The target is a KTSC domain-containing protein from Nitrosomonadales.

Target sequence: MKVKHEVISKHLLNMIPGCKVRLKRDFNESAMIFYVEISGIIKEFKISDQYLQDYTTTELFDFIKQKEVIQNSYNHRKIKISTREGYPSVSYM

Starting antibody Fv, with heavy (HC) and light (LC) chains each numbered sequentially: VH: QVQLVQSGAEVKKPGASVKVSCKASGYTFTDHTIHWVRQAPGQGLEWMGRILPINGKAKYAPRLQDRVTMTRDTSTSTVYMELSSLRSEDTAVYYCARSRGPDENRQYWGQGTTVTVSS VL: DVVMTQSPLSLPVTLGQPASISCKSSQSFPDYLGKTSLNWFQQRPGQSPRRLIYEVSNRDSGVPDRFSGSGSGTDFTLKISRVEAEDVGVYYCMQSGKTPNTFGQGTRLEIK

Co-folded model of the target and the binder:
């Protein structure tokens, strides 16, 4: 799991040039939070442990690209990635 | 149109294994989860588990976990459920079912496969 | 496991009258995205199950609007506003928010 989280952090750095990424475990929701700072604005990319148990990091990155998660996060502060009825799902807040 | 077509009825002896197939068509096979549900004669529905066709990862009901295996073949758009160490209480109709997708408000079921376990 | 308990288990109804089926869970089952995956299924005699309702209150495509679902937390209800002859069968609630997914015992609806 630690290796997955570092791979994800690197990918976010590559997809969002100039950002900074910090990680935090959310024990209450069984998830990892990736705090992404872009020009002084902090966005939360929260990925559930359930998702990471079911999907590889490559599958996650394909999902992010296919669903244009980075682009769709522009006006949102919090992005949650998990599964719904077994398929990958994303929500924006 | 979405279709799930299951393999035919099987008669097995106690201790044997059975492998039921579920061939999917009419949609992108890897975009939807497939569940397996069984129903003993005159009884209710029991969830057995589900498989993610995109990567073959499965979750099983804990009381069946030691005996059930779910696999898939993306080249034929087919999922399989194998139940080992069969007992008479495994006599049931076995169904596959596809989850809905984000743009769909419909679930699809196979026609069912009767498995009879008798001496 | 989340235990789903239906009542009544047998429901004789006069044609054209309303019917109501209760489903109670042993605990809440929200998913990570905050949705309650409570489903209702109909199984007509000799047929595969058919989903009627997903996420508490949403009808599957092609399901008549005389079927409605409601509830929250641990208490859920399926209602049929006017029972028709084709509604005969067994109705199951099912939660799909937690592993293992679990069904209620079923409610057999009959025309009296």

All structures and binding effects here are predicted from modeled interfaces, not measured.

## Round 1: HC L52W

HC L52, in CDR-H2, rests against target D54, Y55 and G86. Compared with the starting baseline, L52W produces looser predicted binding. The variant has no reliable pose, but the indole may be too bulky for the space leucine fills.

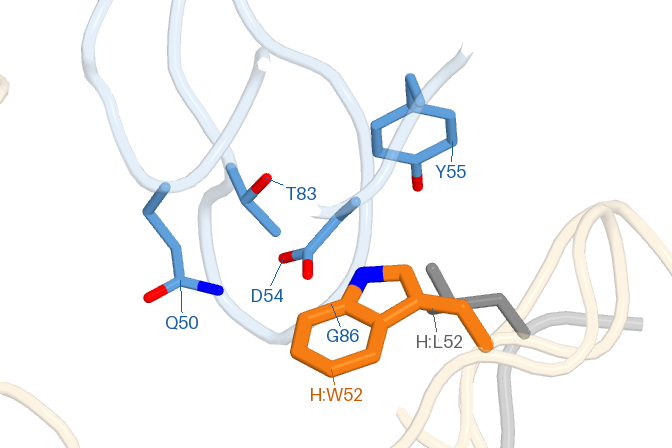
HC L52W near target D54, Y55 and G86, with the old side chain gray, the new one orange and target residues blue. The close-ups each come from a single predicted structure, whose polar contacts are dashed; some don't hold up in repeat predictions, and the text doesn't count them.

## Round 2: HC K59H, LC Y32L

HC K59 grazes target Q50 and D54, while LC Y32, in CDR-L1, covers target E29, A31, K46, S48, K80 and S82. Predicted affinity with K59H and Y32L declines from the baseline. No dependable pose emerges, and neither change can be blamed alone.

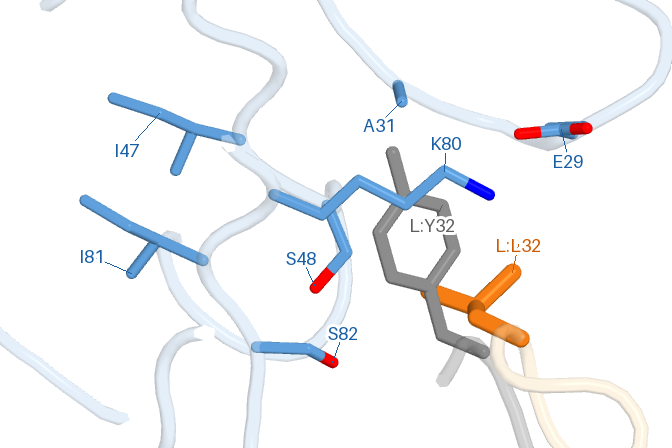
LC Y32L, overlaid on the earlier pose, near target E29, S48, K80 and S82.

## Round 3: HC T33A, HC K57R

HC T33 hydrogen-bonds to the backbone of target E85. HC K57 bonds to the backbone of target Q53 and lies against D54. The modeled complex suggests that T33A with K57R leaves binding about the same, so neither is kept.

Alanine only brushes target E85 and G86, while arginine bonds to the target's D54 backbone and forms a salt bridge with E59. The gain may offset the loss.

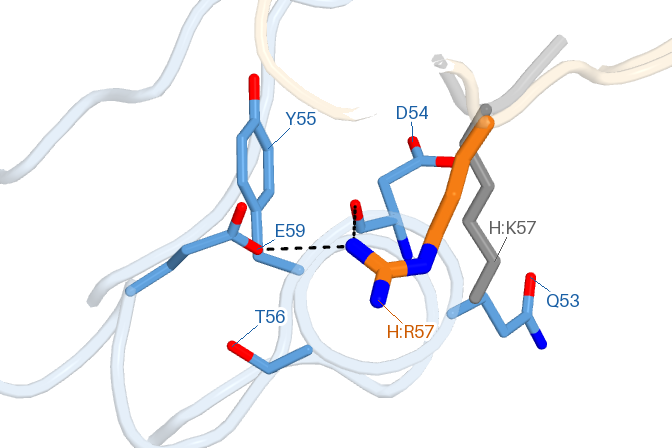
HC K57R near target Q53, D54 and E59.

## Round 4: HC T33H, HC K57Q

The same two residues, bonded to the target backbone at E85 and Q53, now become histidine and glutamine. Predicted association is disfavored relative to the baseline. With no trustworthy pose, crowding by histidine and loss of the lysine's charge near target D54 both remain possible causes.

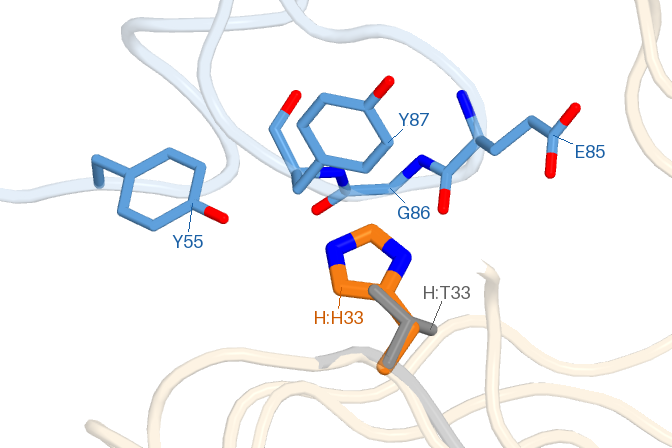
HC T33H, overlaid on the earlier pose, near target Y55, E85, G86 and Y87.

## Round 5: LC Y32I, LC L33D

LC Y32 covers the target patch around K46, S48 and S82, and LC L33 touches target K80, S82, R84 and S89. Together, Y32I and L33D produce tighter predicted binding and become the baseline.

Isoleucine keeps contact with target K46, S48 and S82, and aspartate forms a salt bridge with target R84. HC K57 loses its bond to target Q53. The new charge pair plausibly helps, though neither change is tested alone.

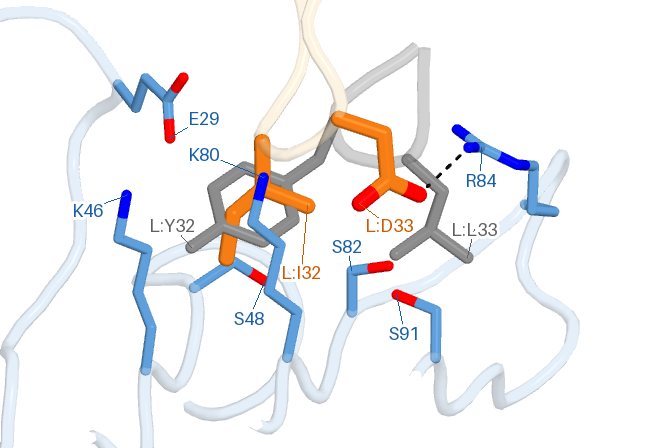
LC Y32I and L33D near target K46, S48, S82 and R84.

## Round 6: LC D31E

LC D31 makes only glancing contact with target R84. Predicted affinity with D31E shows no real departure from the baseline, and aspartate stays.

Glutamate finds no lasting partner. LC I32 and K35 lose some packing while HC K57 regains its bond to target Q53, shifts that may cancel.

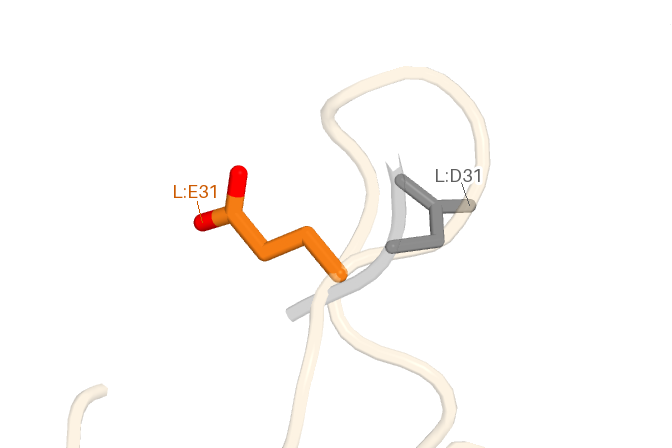
LC D31E, with the old binder overlaid on the new pose and no target residue close enough to draw.

## Round 7: HC N55T

HC N55 hydrogen-bonds to target E59 and the backbone of target D54. Modeling suggests that N55T greatly loosens binding versus the baseline. The variant cannot be placed reliably. Threonine is also polar, but its shorter, branched side chain probably cannot reproduce the amide's bonds.

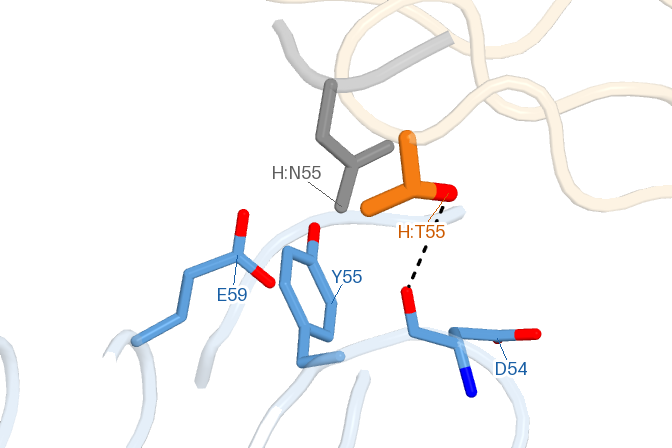
HC N55T near target D54, Y55 and E59.

## Round 8: HC K59Y, LC Y54H

In the current baseline, HC K59 touches and hydrogen-bonds to target Q53, while framework residue LC Y54 has no consistent target contact. With K59Y and Y54H, predicted association is disfavored relative to the baseline. The pose is uncertain. Losing the lysine's bond could matter, as could an indirect framework effect.

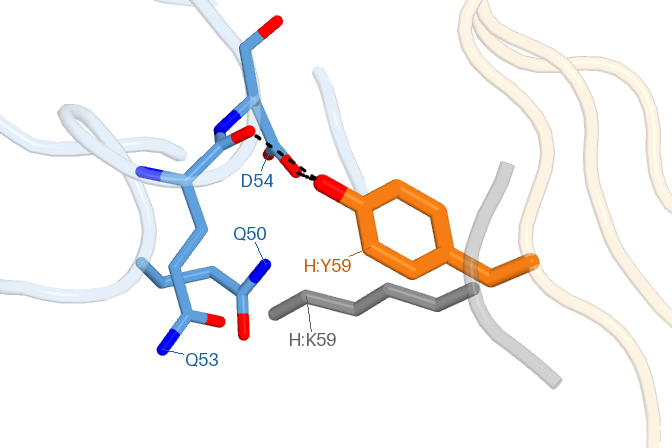
HC K59Y near target Q50, Q53 and D54.

## Round 9: LC P30S

LC P30 sits in CDR-L1 without a stable target contact. Compared with the baseline, P30S produces tighter predicted binding and is carried forward.

Serine makes no stable contact either, but neighboring LC D31 gains a hydrogen bond to target S82. The backbones of HC D31 and H32 bond to target Y87, while HC N55 loses its bond to target E59. Removing proline's constraint may let the loop, and the Fv with it, settle differently.

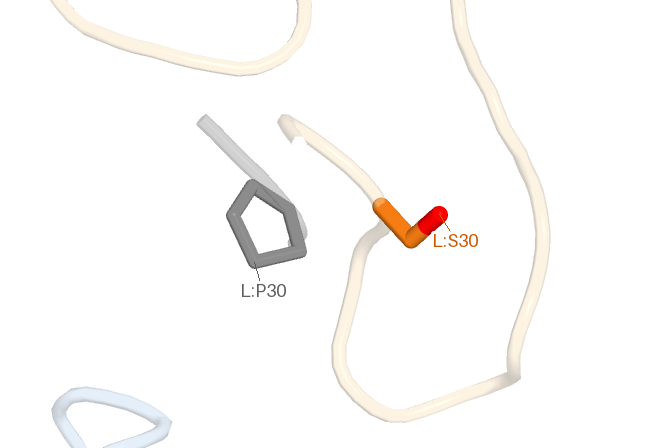
LC P30S, with no target residue close enough to draw.

## Round 10: HC D31L

HC D31, in CDR-H1, bonds through its backbone to target Y87. Predicted affinity with D31L is level with the baseline, which stands.

Leucine only skims target Y87, and HC H32 also loses its bond to that residue. These backbone bonds therefore seem to contribute little.

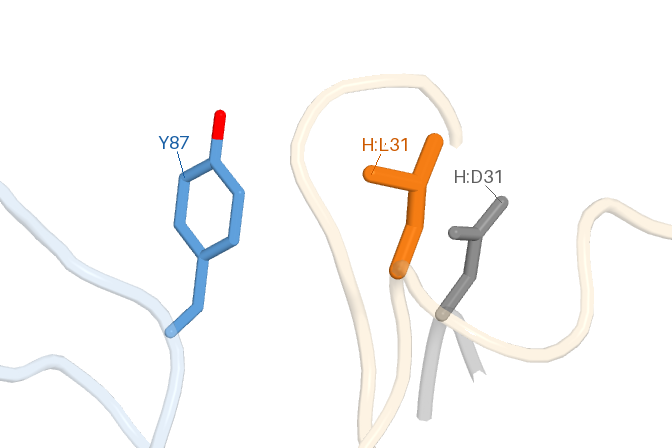
HC D31L near target Y87.

## Round 11: HC H32I, HC R50K

The HC H32 backbone bonds to target Y87, and HC R50 forms a salt bridge with target D54. Modeling suggests that H32I with R50K loosens binding sharply versus the baseline.

No reliable pose is available. Lysine keeps the charge but lacks arginine's reach and forked hydrogen-bonding group, which may weaken the bridge. H32I could also be responsible.

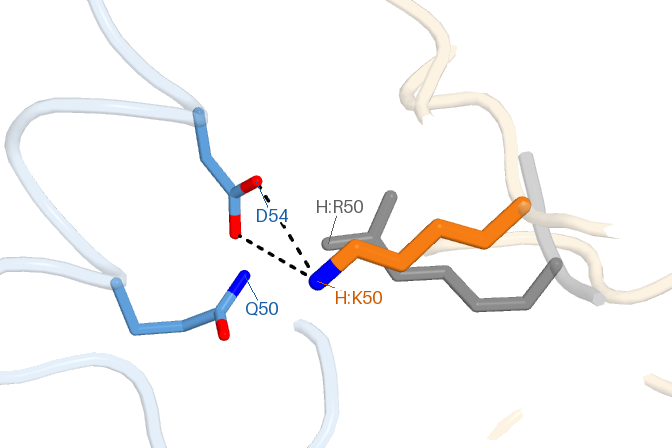
HC R50K near target Q50 and D54.

## Round 12: HC K57A, HC R100K

HC K57 leans on target D54, and HC R100, in CDR-H3, lies against target E85 in a salt bridge. For the binder carrying K57A and R100K, computed association is disfavored relative to the baseline.

Alanine still touches target D54, and HC N55 regains its bond to target E59, but the new lysine scarcely reaches target E85 and Y87. The lost bridge is a plausible cost, though K57A also removes a charge near acidic residues.

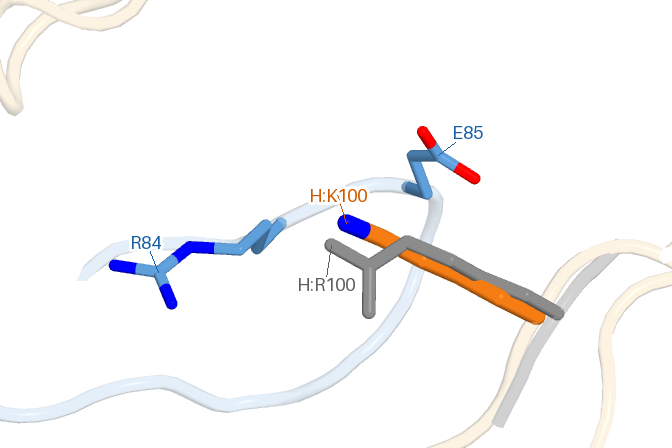
HC R100K near target R84 and E85.

## Round 13: LC N101Y

LC N101, in CDR-L3, has no persistent target contact. Predicted affinity with N101Y shows a large improvement over the baseline, and the change is kept.

Tyrosine presses against target E85, as HC T33 and H35 now do, and HC H35 adds a hydrogen bond to it. HC R100 loses its packing there, and the backbone bonds to target Y87 disappear. The larger side chain probably helps seat the glutamate in a polar pocket between the chains.

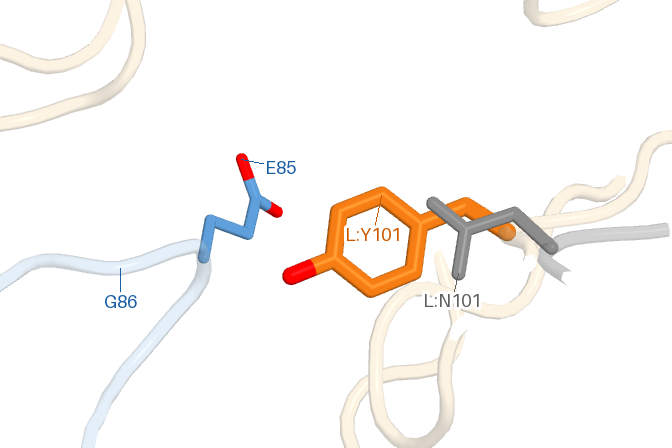
LC N101Y near target E85 and G86.

## Round 14: HC K57R, LC I32W

HC K57 touches target D54. LC I32 contacts target E29, K46, S48, K80 and S82, and its backbone bonds to K80. The modeled complex suggests that K57R with I32W loosens binding versus the baseline.

Arginine adds a bond to the target's D54 backbone. Tryptophan keeps target K80 and S82 but shifts toward S89 and S91. LC D31 loses its bond to target S82 and its packing against R84, and LC K35 sits near that arginine's like charge. A disturbed CDR-L1 is a likely cause, though the changes are not separated.

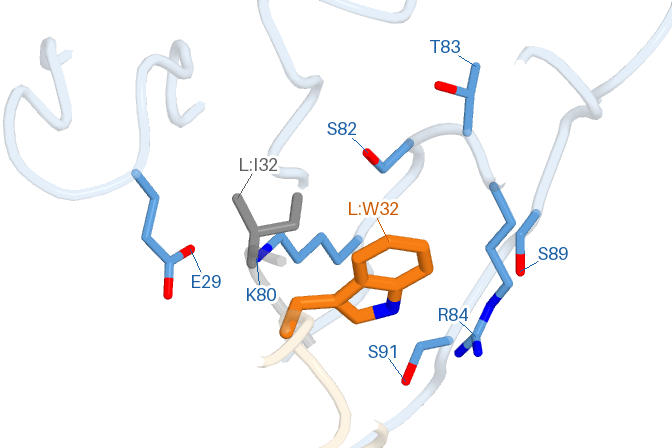
LC I32W near target K80, S82, R84, S89 and S91.

## Round 15: LC Y101F

LC Y101 rests against target E85, and Y101F removes only its hydroxyl. Predicted association is strongly disfavored relative to the baseline.

Phenylalanine holds no steady contact. Target E85 loses its packing with HC T33 and H35 and its bond to the histidine, pairing with HC R100 instead. The hydroxyl appears to organize this pocket, although no direct hydrogen bond from it to the target is modeled.

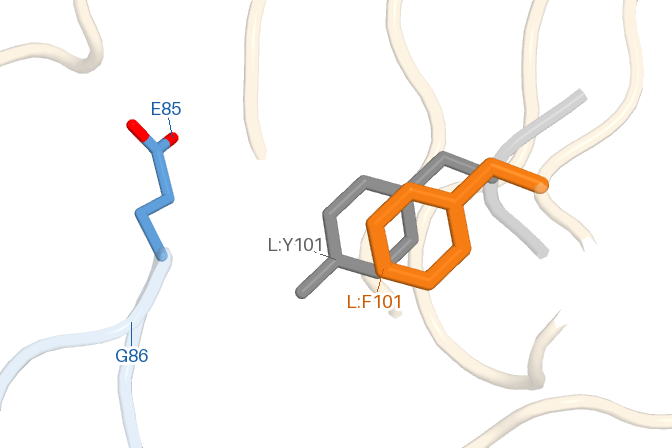
LC Y101F near target E85 and G86.

## Final design and what the target favors

The best design comes from round 13. It carries LC P30S, Y32I, L33D and N101Y and is predicted to bind far better than the start.

Final sequence: VH: QVQLVQSGAEVKKPGASVKVSCKASGYTFTDHTIHWVRQAPGQGLEWMGRILPINGKAKYAPRLQDRVTMTRDTSTSTVYMELSSLRSEDTAVYYCARSRGPDENRQYWGQGTTVTVSS VL: DVVMTQSPLSLPVTLGQPASISCKSSQSFSDIDGKTSLNWFQQRPGQSPRRLIYEVSNRDSGVPDRFSGSGSGTDFTLKISRVEAEDVGVYYCMQSGKTPYTFGQGTRLEIK

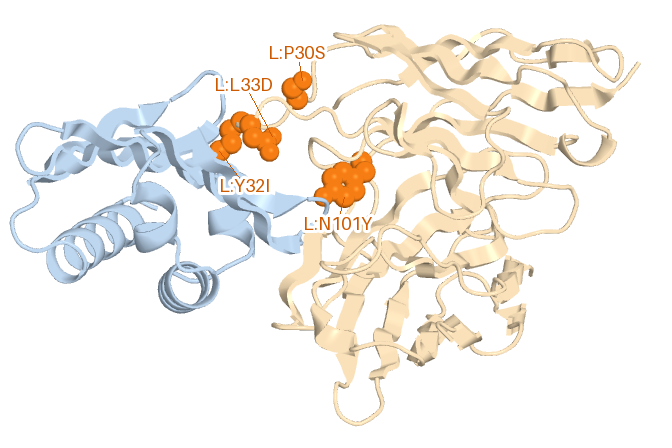
The final complex, with the target pale blue, the binder pale orange and side chains that differ from the start as orange spheres.

The predictions favor enclosing target E85 with tyrosine at LC 101 and hydrogen-bonding partners at HC T33, H35 and S99 and LC S96. Target R84 is met by acidic side chains at LC D31, D33 and E55. Nearby, the favored loop has serine rather than proline at LC 30 and a compact isoleucine at LC 32 against the target's strands.

Around target Q53, D54 and E59, the predictions favor keeping CDR-H2 intact: HC R50 for its salt bridge, L52 for modestly sized hydrophobic packing, and N55 and K59 for hydrogen bonds. They argue against tryptophan at HC 52 and, more strongly, threonine at HC 55 and phenylalanine at LC 101. HC R50K, HC R100K and LC I32W also merit caution, though each is disfavored only as part of a pair.